# Tuning a nanobody against acyl carrier protein

The target is acyl carrier protein from Gammaproteobacteria: MIKANDLWSLMAQADIDVEASEANTEKTFSELGLDSLDVFNFFVEVDTEYGVVVADDEFEALNTLEKVAQRINQSSAA

The starting nanobody, numbered sequentially along its chain like the target: QVQLVESGGGLVQAGGSLRLSCAASRRMDNILYMAWFRQAPGKEREFVAKIYWKRGSTTYGDSVKGRFTISRDKGKNTVYLQMDSLKPEDTAVYYCAALEFTEDGGRYGPDDYWGQGTQVTVSS

Backbone model:
């Protein structure tokens, strides 16, 4: 299982410059200052690393690192 | 309508270098990233490198790390691939790709654009 804090490296790989902290894992991407391009870039890296494709209609629901980690864990459950 | 035009391909001896360029036919306002892929005869298309447009972060395929360098010129909507220490297994058609985000409609999300390809042949 991955934790939300594990996703900060993907944020960096996705061309996103946000302070990594546990408190920031619970903030929405909008609260972190990410624009739509940043969010798309992040989900590109999620697909690359974990094979999880996030559809456009999921973006509002998956708007924090915590929620994205849960989504990834659901897809990789054995 | 956007067209991506690759140039700089050709024949080179092993150990040599080539520099590929890819330019968009007109302005693209919301580029997420531009990338290079390649396809050798009888093989699947392979990721080579990408560069995110906003801040310039790069990613490389394992087979080219340390030998290839991707770069961009934002003012010209142009991406480059510097290929050094070329090997015969680098022989392929190299394709430029761009991912552009459009907010309008939402239904289509990011749009993929692909060039026609440029042949790189590395002789032993």
């Amino acid at each position: 299982m991955i934790k939300a804090n594990d996703l900060w490296s993907l944020m960096a790989q996705a061309d996103i410059d946000v302070e990594a902290s546990e408190a920031n894992t619970e903030k929405t991407f909008s609260e972190l200052g990410l624009d739509s391009l940043d969010v798309f870039n992040f989900f590109v890296e999620v697909d690359t690393e974990y094979g999880v494709v996030v559809a456009d209609d999921e973006f509002e629901a998956l708007n924090t690192l915590e929620k994205v980690a849960q989504r990834i864990n659901q897809s990789s459950a054995a | 309508q956007v067209q991506l035009v690759e140039s700089g391909g050709g024949l080179v001896q092993a150990g040599g270098s080539l520099r590929l360029s890819c330019a968009a036919s007109r302005r693209m306002d919301n580029i997420l990233y531009m990338a290079w892929f390649r396809q050798a005869p009888g093989k699947e298309r392979e990721f080579v490198a990408k560069i995110y447009w906003k801040r310039g972060s790069t990613t490389y395929g394992d087979s080219v790390k340390g030998r290839f360098t991707i770069s961009r010129d934002k003012g010209k909507n142009t991406v480059y691939l510097q290929m050094d220490s070329l090997k015969p297994e680098d022989t392929a058609v190299y394709y430029c790709a761009a991912l552009e985000f459009t907010e309008d409609g939402g239904r289509y999300g990011p749009d993929d654009y692909w060039g026609q390809g440029t042949q790189v042949t590395v002789s032993s």

All structures and binding outcomes here are computer predictions, not measurements.

## The CDR2 and CDR3 loops

Round 1 makes Ser57Asp in the binder's CDR2, and predicted affinity falls. Neither version docks reliably, so contacts cannot explain the drop. The starting design remains the template for the next mutation.

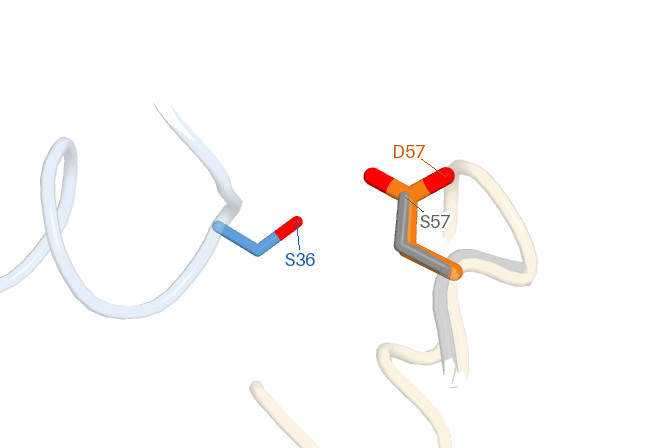
Ser57Asp and target Ser36, with the old binder overlaid on the new pose, the old side chain in gray, the new in orange and target residues in blue. Only one of the repeated predictions is pictured each time, with dashes for its possible hydrogen bonds; some don't hold up in repeat predictions, and the text doesn't count them.

In round 2, the Lys54Arg, Phe101His and Pro110Leu form of the binder is predicted to grip more tightly, and it becomes the template. A credible complex now appears. Arg54 in CDR2 forms salt bridges with target Asp35 and Asp38. In CDR3, His101 rests against target Leu37 and Phe40, and Leu110 also meets Phe40. Arginine's broad, charged tip suits a pair of carboxylates, but the three mutations share the credit.

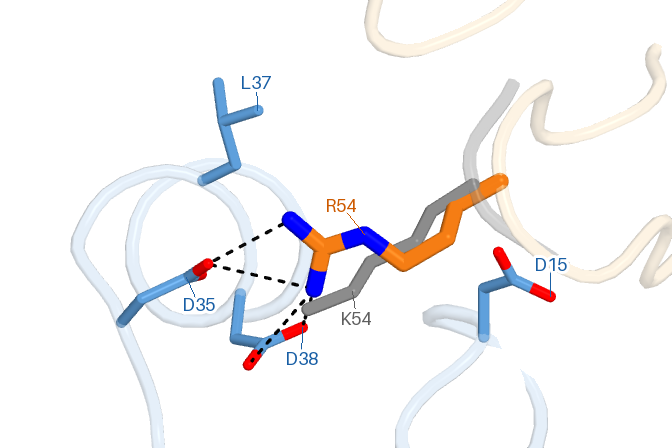
Lys54Arg with target Asp15, Asp35, Leu37 and Asp38.

If Arg55Ser is applied in round 3, predicted binding goes down sharply, so the template stays. Binder Arg55 forms a salt bridge with target Asp38 while lying against Asp15 and hydrogen bonding to it. Serine is short and neutral, and losing that reach and charge probably explains why the model can no longer place the binder.

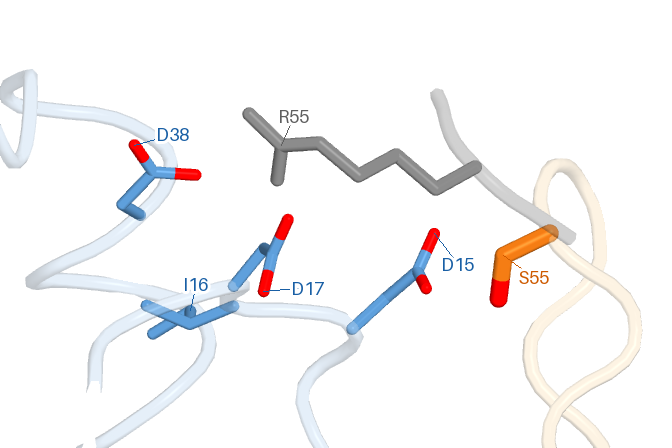
Arg55Ser with target Asp15, Ile16, Asp17 and Asp38.

When round 4 introduces Gly56Glu, Ser57Ile and Tyr108Phe, predicted binding is greatly weakened, and all three are dropped. In the template, Gly56 and Ser57 hydrogen bond to target Asp15, while Tyr108 in CDR3 covers target Val53, Val54 and Ala55. The variant has no dependable docking. Glutamate may repel Asp15, and isoleucine lacks serine's hydroxyl, though neither is tested alone.

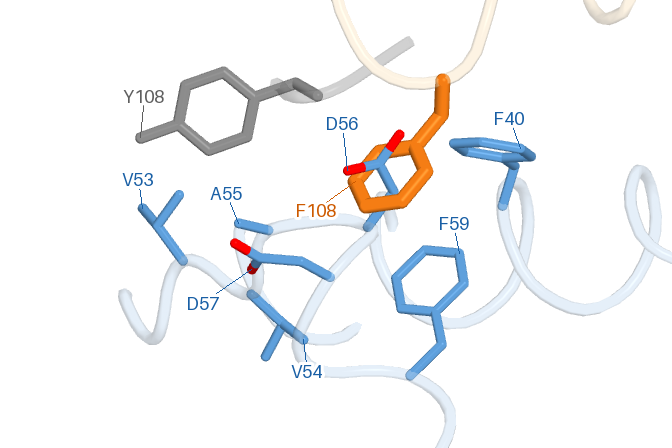
Tyr108Phe, overlaid on the earlier pose, with target residues including Val53, Val54 and Ala55.

Round 5 brings us to Gly109Pro in CDR3. It helps predicted binding and joins the template. Glycine only grazes target Phe40 and Asp56, whereas proline sits against both. Its ring adds nonpolar surface and may stiffen the loop, apparently outweighing the loss of binder Tyr108's contact with target Val54.

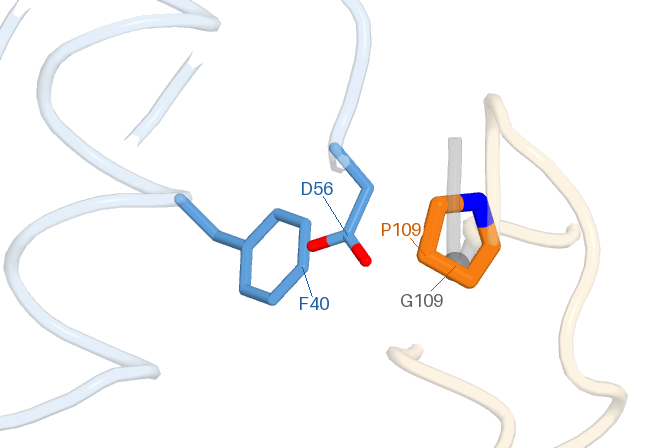
Gly109Pro with target Phe40 and Asp56.

## Around target Leu37 and Phe40

Round 6 combines Leu32Lys, Arg54Gln and Arg107Gly. Much of the predicted affinity is lost, along with any reliable pose, and the template stands. Leu32 in CDR1 normally touches target Leu37 and Phe40, an oily patch that seems a poor home for lysine. The other mutations remove Arg54's salt bridges and Arg107's hold on target Ala55 and Asp57. Any of these could contribute.

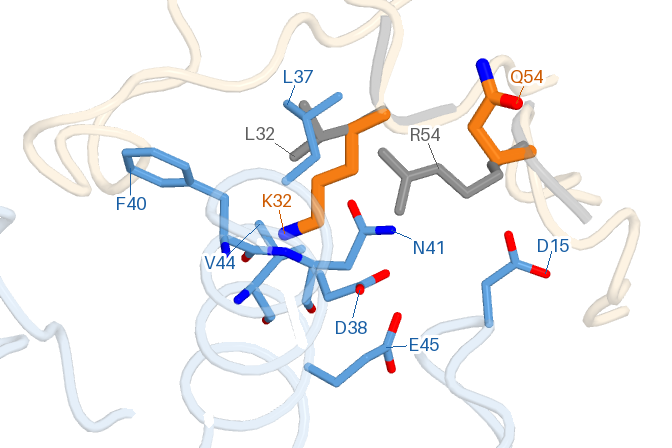
Leu32Lys and Arg54Gln, overlaid on the earlier pose, with target residues including Leu37, Asp38 and Phe40.

Round 7's Leu32His, Ser57Tyr and Tyr108Trp form is expected to grip far less tightly and is set aside. Three larger rings replace side chains that touch target Leu37 and Phe40, Asp15, and Val53 and Ala55, respectively. Crowding is plausible, but with no trustworthy complex the contacts cannot show where.

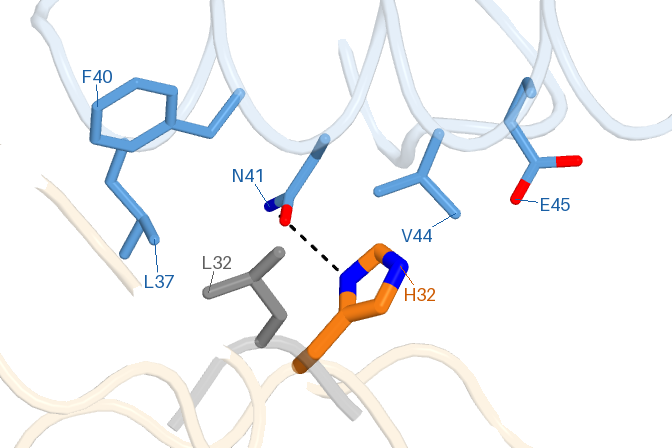
Leu32His with target Leu37, Phe40, Asn41, Val44 and Glu45.

If Leu32Phe, Arg54Thr and Tyr108Phe are applied in round 8, modelled binding drops steeply and the docking becomes uncertain. None is kept. Binder positions 32 and 108 still offer hydrophobic side chains to their target patches, but threonine cannot reproduce Arg54's salt bridges to target Asp35 and Asp38. That makes it a reasonable suspect.

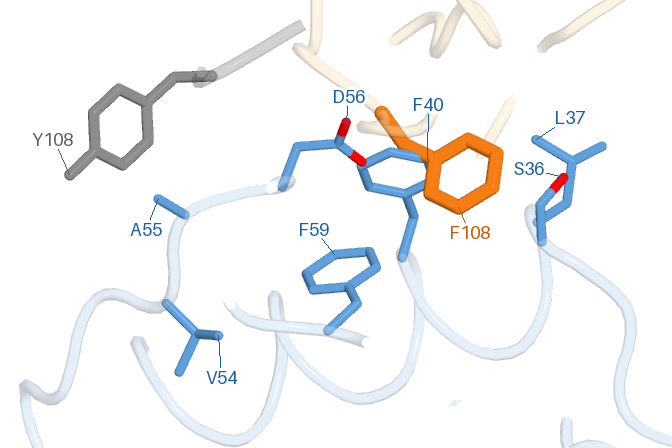
Tyr108Phe, overlaid on the earlier pose, with target residues including Phe40, Val54 and Ala55.

## Around target Asp15 and Glu45

When Tyr52Leu, His101Phe and Asp112Ser enter the template in round 9, predicted binding is much weaker, so they are discarded. Tyr52 in CDR2 touches target Ala14, Asp15, Asn41 and Glu45 and hydrogen bonds to Glu45, which leucine's side chain cannot do. His101 touches only target Phe40, and Asp112 has no lasting contact. Losing the tyrosine may be why this variant finds no clear pose.

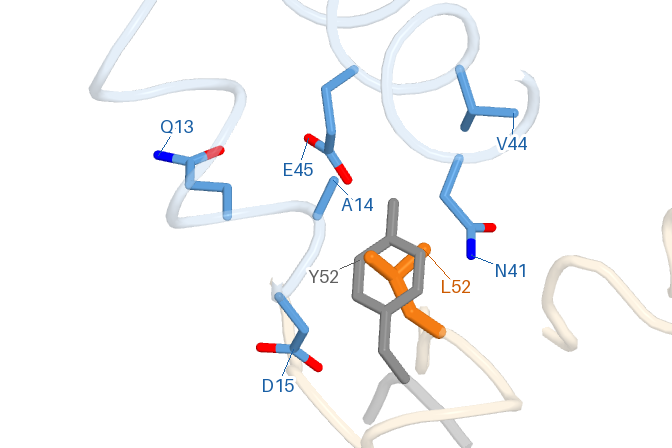
Tyr52Leu with target residues including Ala14, Asp15, Asn41 and Glu45.

Round 10 looks at Ser57Tyr alone. It badly hurts predicted binding and is not kept. Serine nestles against target Asp15, hydrogen bonding through both backbone and side chain. With tyrosine the model cannot settle on a complex, suggesting that this template has trouble accommodating the ring.

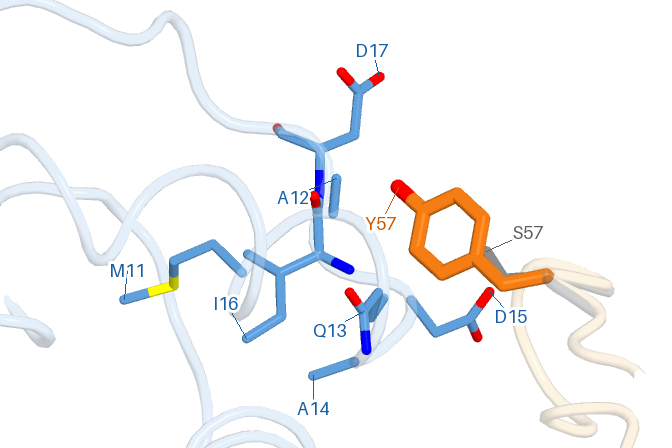
Ser57Tyr, overlaid on the earlier pose, with target residues Met11 through Asp17.

## Along CDR3 and back to CDR2

As a result of His101Phe, Pro109Gly and Asp112Tyr in round 11, computed affinity falls a long way, and the template holds. Phe101 actually broadens histidine's contact from target Phe40 to Ser36 and Leu37 too, and binder Tyr108 gains Phe40. However, Gly109 gives up proline's contacts, and binder Arg107 loses target Ala55, Asp56 and Asp57. Position 112 stays out of the interface. A looser CDR3 could explain these losses.

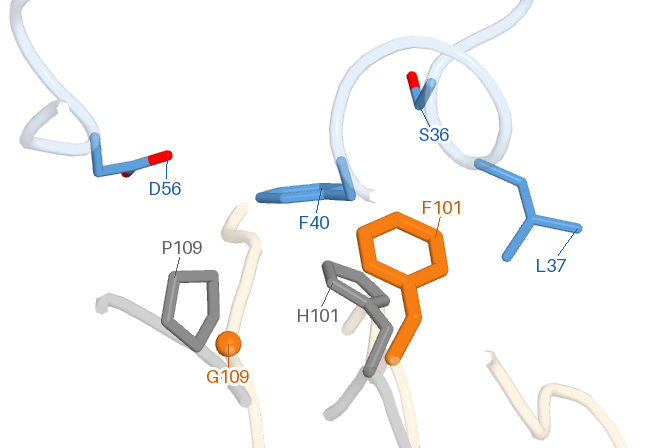
His101Phe and Pro109Gly with target Ser36, Leu37, Phe40 and Asp56.

The Tyr52Ile, Arg54Asn and Leu99Gln form in round 12 is predicted to hold on far more weakly and goes no further. No convincing pose survives. Leu99 in CDR3 only brushes target Val44, so the likelier causes are the loss of Tyr52's hydrogen bond to target Glu45 and of Arg54's salt bridges.

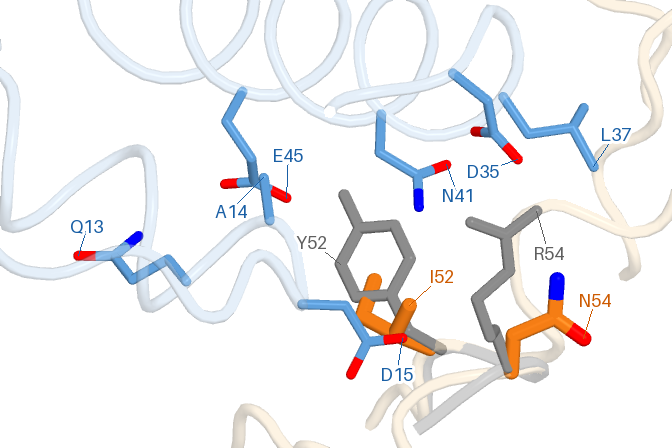
Tyr52Ile and Arg54Asn, overlaid on the earlier pose, with target residues including Asp15, Asp35 and Glu45.

If Gly105Ser is applied to CDR3 in round 13, expected binding goes down heavily, leaving the template unchanged. Neither residue makes a stable target contact, and only binder Tyr108's contact with target Ala55 disappears. That hardly explains so large a drop, though the loop may need glycine's flexibility here.

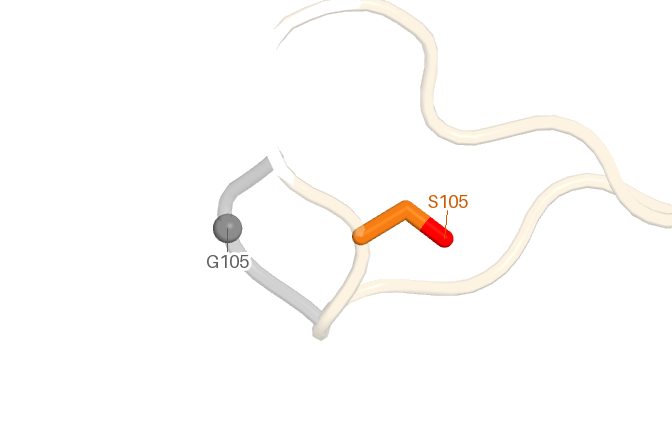
Gly105Ser, with the old binder overlaid on the new pose and no target residue close enough to draw.

When round 14 introduces Leu32Ala, Ser57Tyr and Tyr108Asn, predicted binding improves, giving a new template. Tyr57 gives up serine's side-chain hydrogen bond but keeps the backbone bond to target Asp15 and extends over Ala12 and Gln13. Ala32 retains target Phe40 and releases Leu37, while Asn108 lets go of target Val53 and Ala55.

CDR3's contacts shift as well. Leu99 gains target Phe40, His101 hydrogen bonds to target Asp56, and Arg107 trades its links to target Ala55, Asp56 and Asp57 for a salt bridge with Asp47. Since Ser57Tyr alone fares badly, the smaller side chains at 32 and 108 may permit a seating that fits the ring.

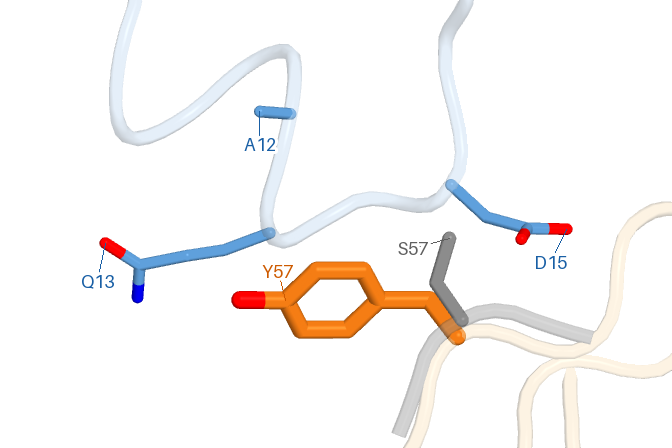
Ser57Tyr with target Ala12, Gln13 and Asp15.

Round 15 turns to Tyr52Ala. It severely hurts predicted binding and is rejected. Alanine can neither span target Ala14, Asp15, Asn41 and Glu45 nor donate tyrosine's hydrogen bond, and the docking becomes unreliable. This single mutation supports the suspicion about Tyr52 from rounds 9 and 12.

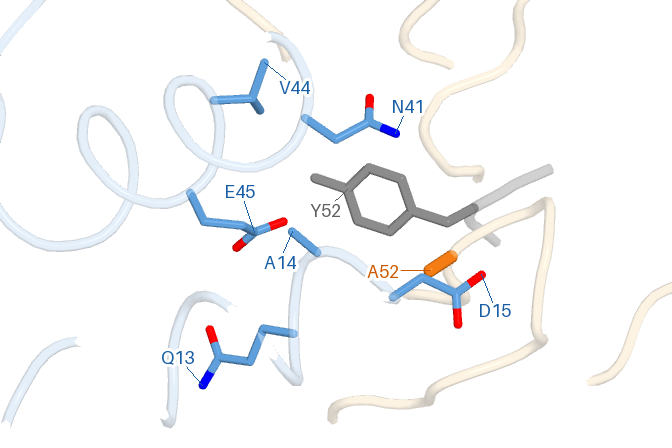
Tyr52Ala with target residues including Ala14, Asp15, Asn41 and Glu45.

Round 16 makes Asn30Thr, Arg54Ile and Gly106Glu. Predicted affinity plunges, no credible pose remains, and the template is retained. Asn30 in CDR1 merely skims target Leu37. Isoleucine removes Arg54's salt bridges, while glutamate puts a negative charge where Gly106's backbone hydrogen bonds to target Asp56. Both are plausible causes.

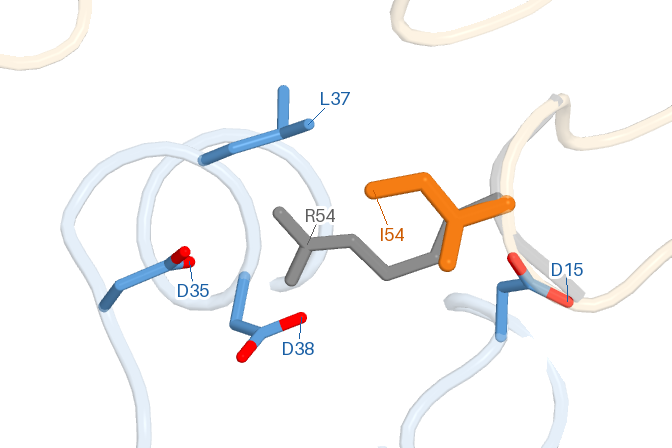
Arg54Ile, overlaid on the earlier pose, with target Asp15, Asp35, Leu37 and Asp38.

## The whole interface

The best design comes from round 14 and carries Leu32Ala, Lys54Arg, Ser57Tyr, Phe101His, Tyr108Asn, Gly109Pro and Pro110Leu. It is predicted to bind far better than the start, although its modelled interface is only moderately certain.

Its sequence is: QVQLVESGGGLVQAGGSLRLSCAASRRMDNIAYMAWFRQAPGKEREFVAKIYWRRGYTTYGDSVKGRFTISRDKGKNTVYLQMDSLKPEDTAVYYCAALEHTEDGGRNPLDDYWGQGTQVTVSS

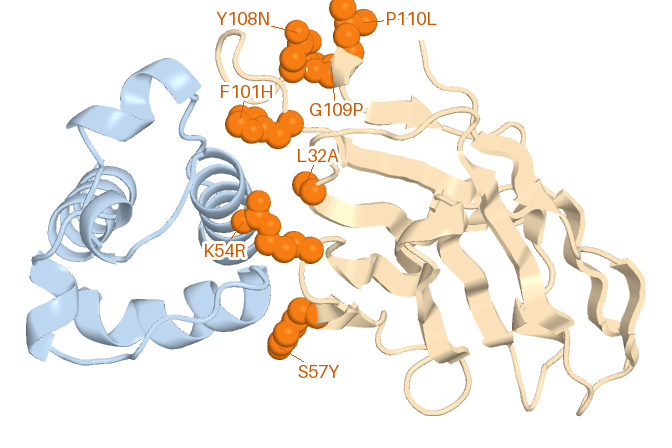
The final complex, with the target in pale blue, the binder in pale orange and side chains that differ from the start as orange spheres.

The predictions favor positive side chains facing this target's acidic surface. Binder Arg54 pairs with target Asp35 and Asp38, Arg55 with Asp38, Lys50 with Glu45, and Arg107 with Asp47. They also favor tyrosine at binder position 52, with its ring against the target and its hydroxyl at Glu45. Arg55 and Tyr52 have the clearest support, since each is replaced alone at great predicted cost.

Target Asp15 takes hydrogen bonds from the backbone of binder residues 55 to 57. Target Phe40 takes close contact from binder Ala32, Leu99, His101 and Arg107, suggesting a need for nonpolar surface there. In CDR3, the predictions prefer glycine at 105 and proline at 109, even though neither makes a steady contact in the final model.

They weigh against neutral replacements for binder Arg54 and Arg55 and, less firmly, against acidic residues at binder positions 56, 57 and 106. Bulk depends on context: Tyr57 is favored only when it arrives with the smaller Ala32 and Asn108.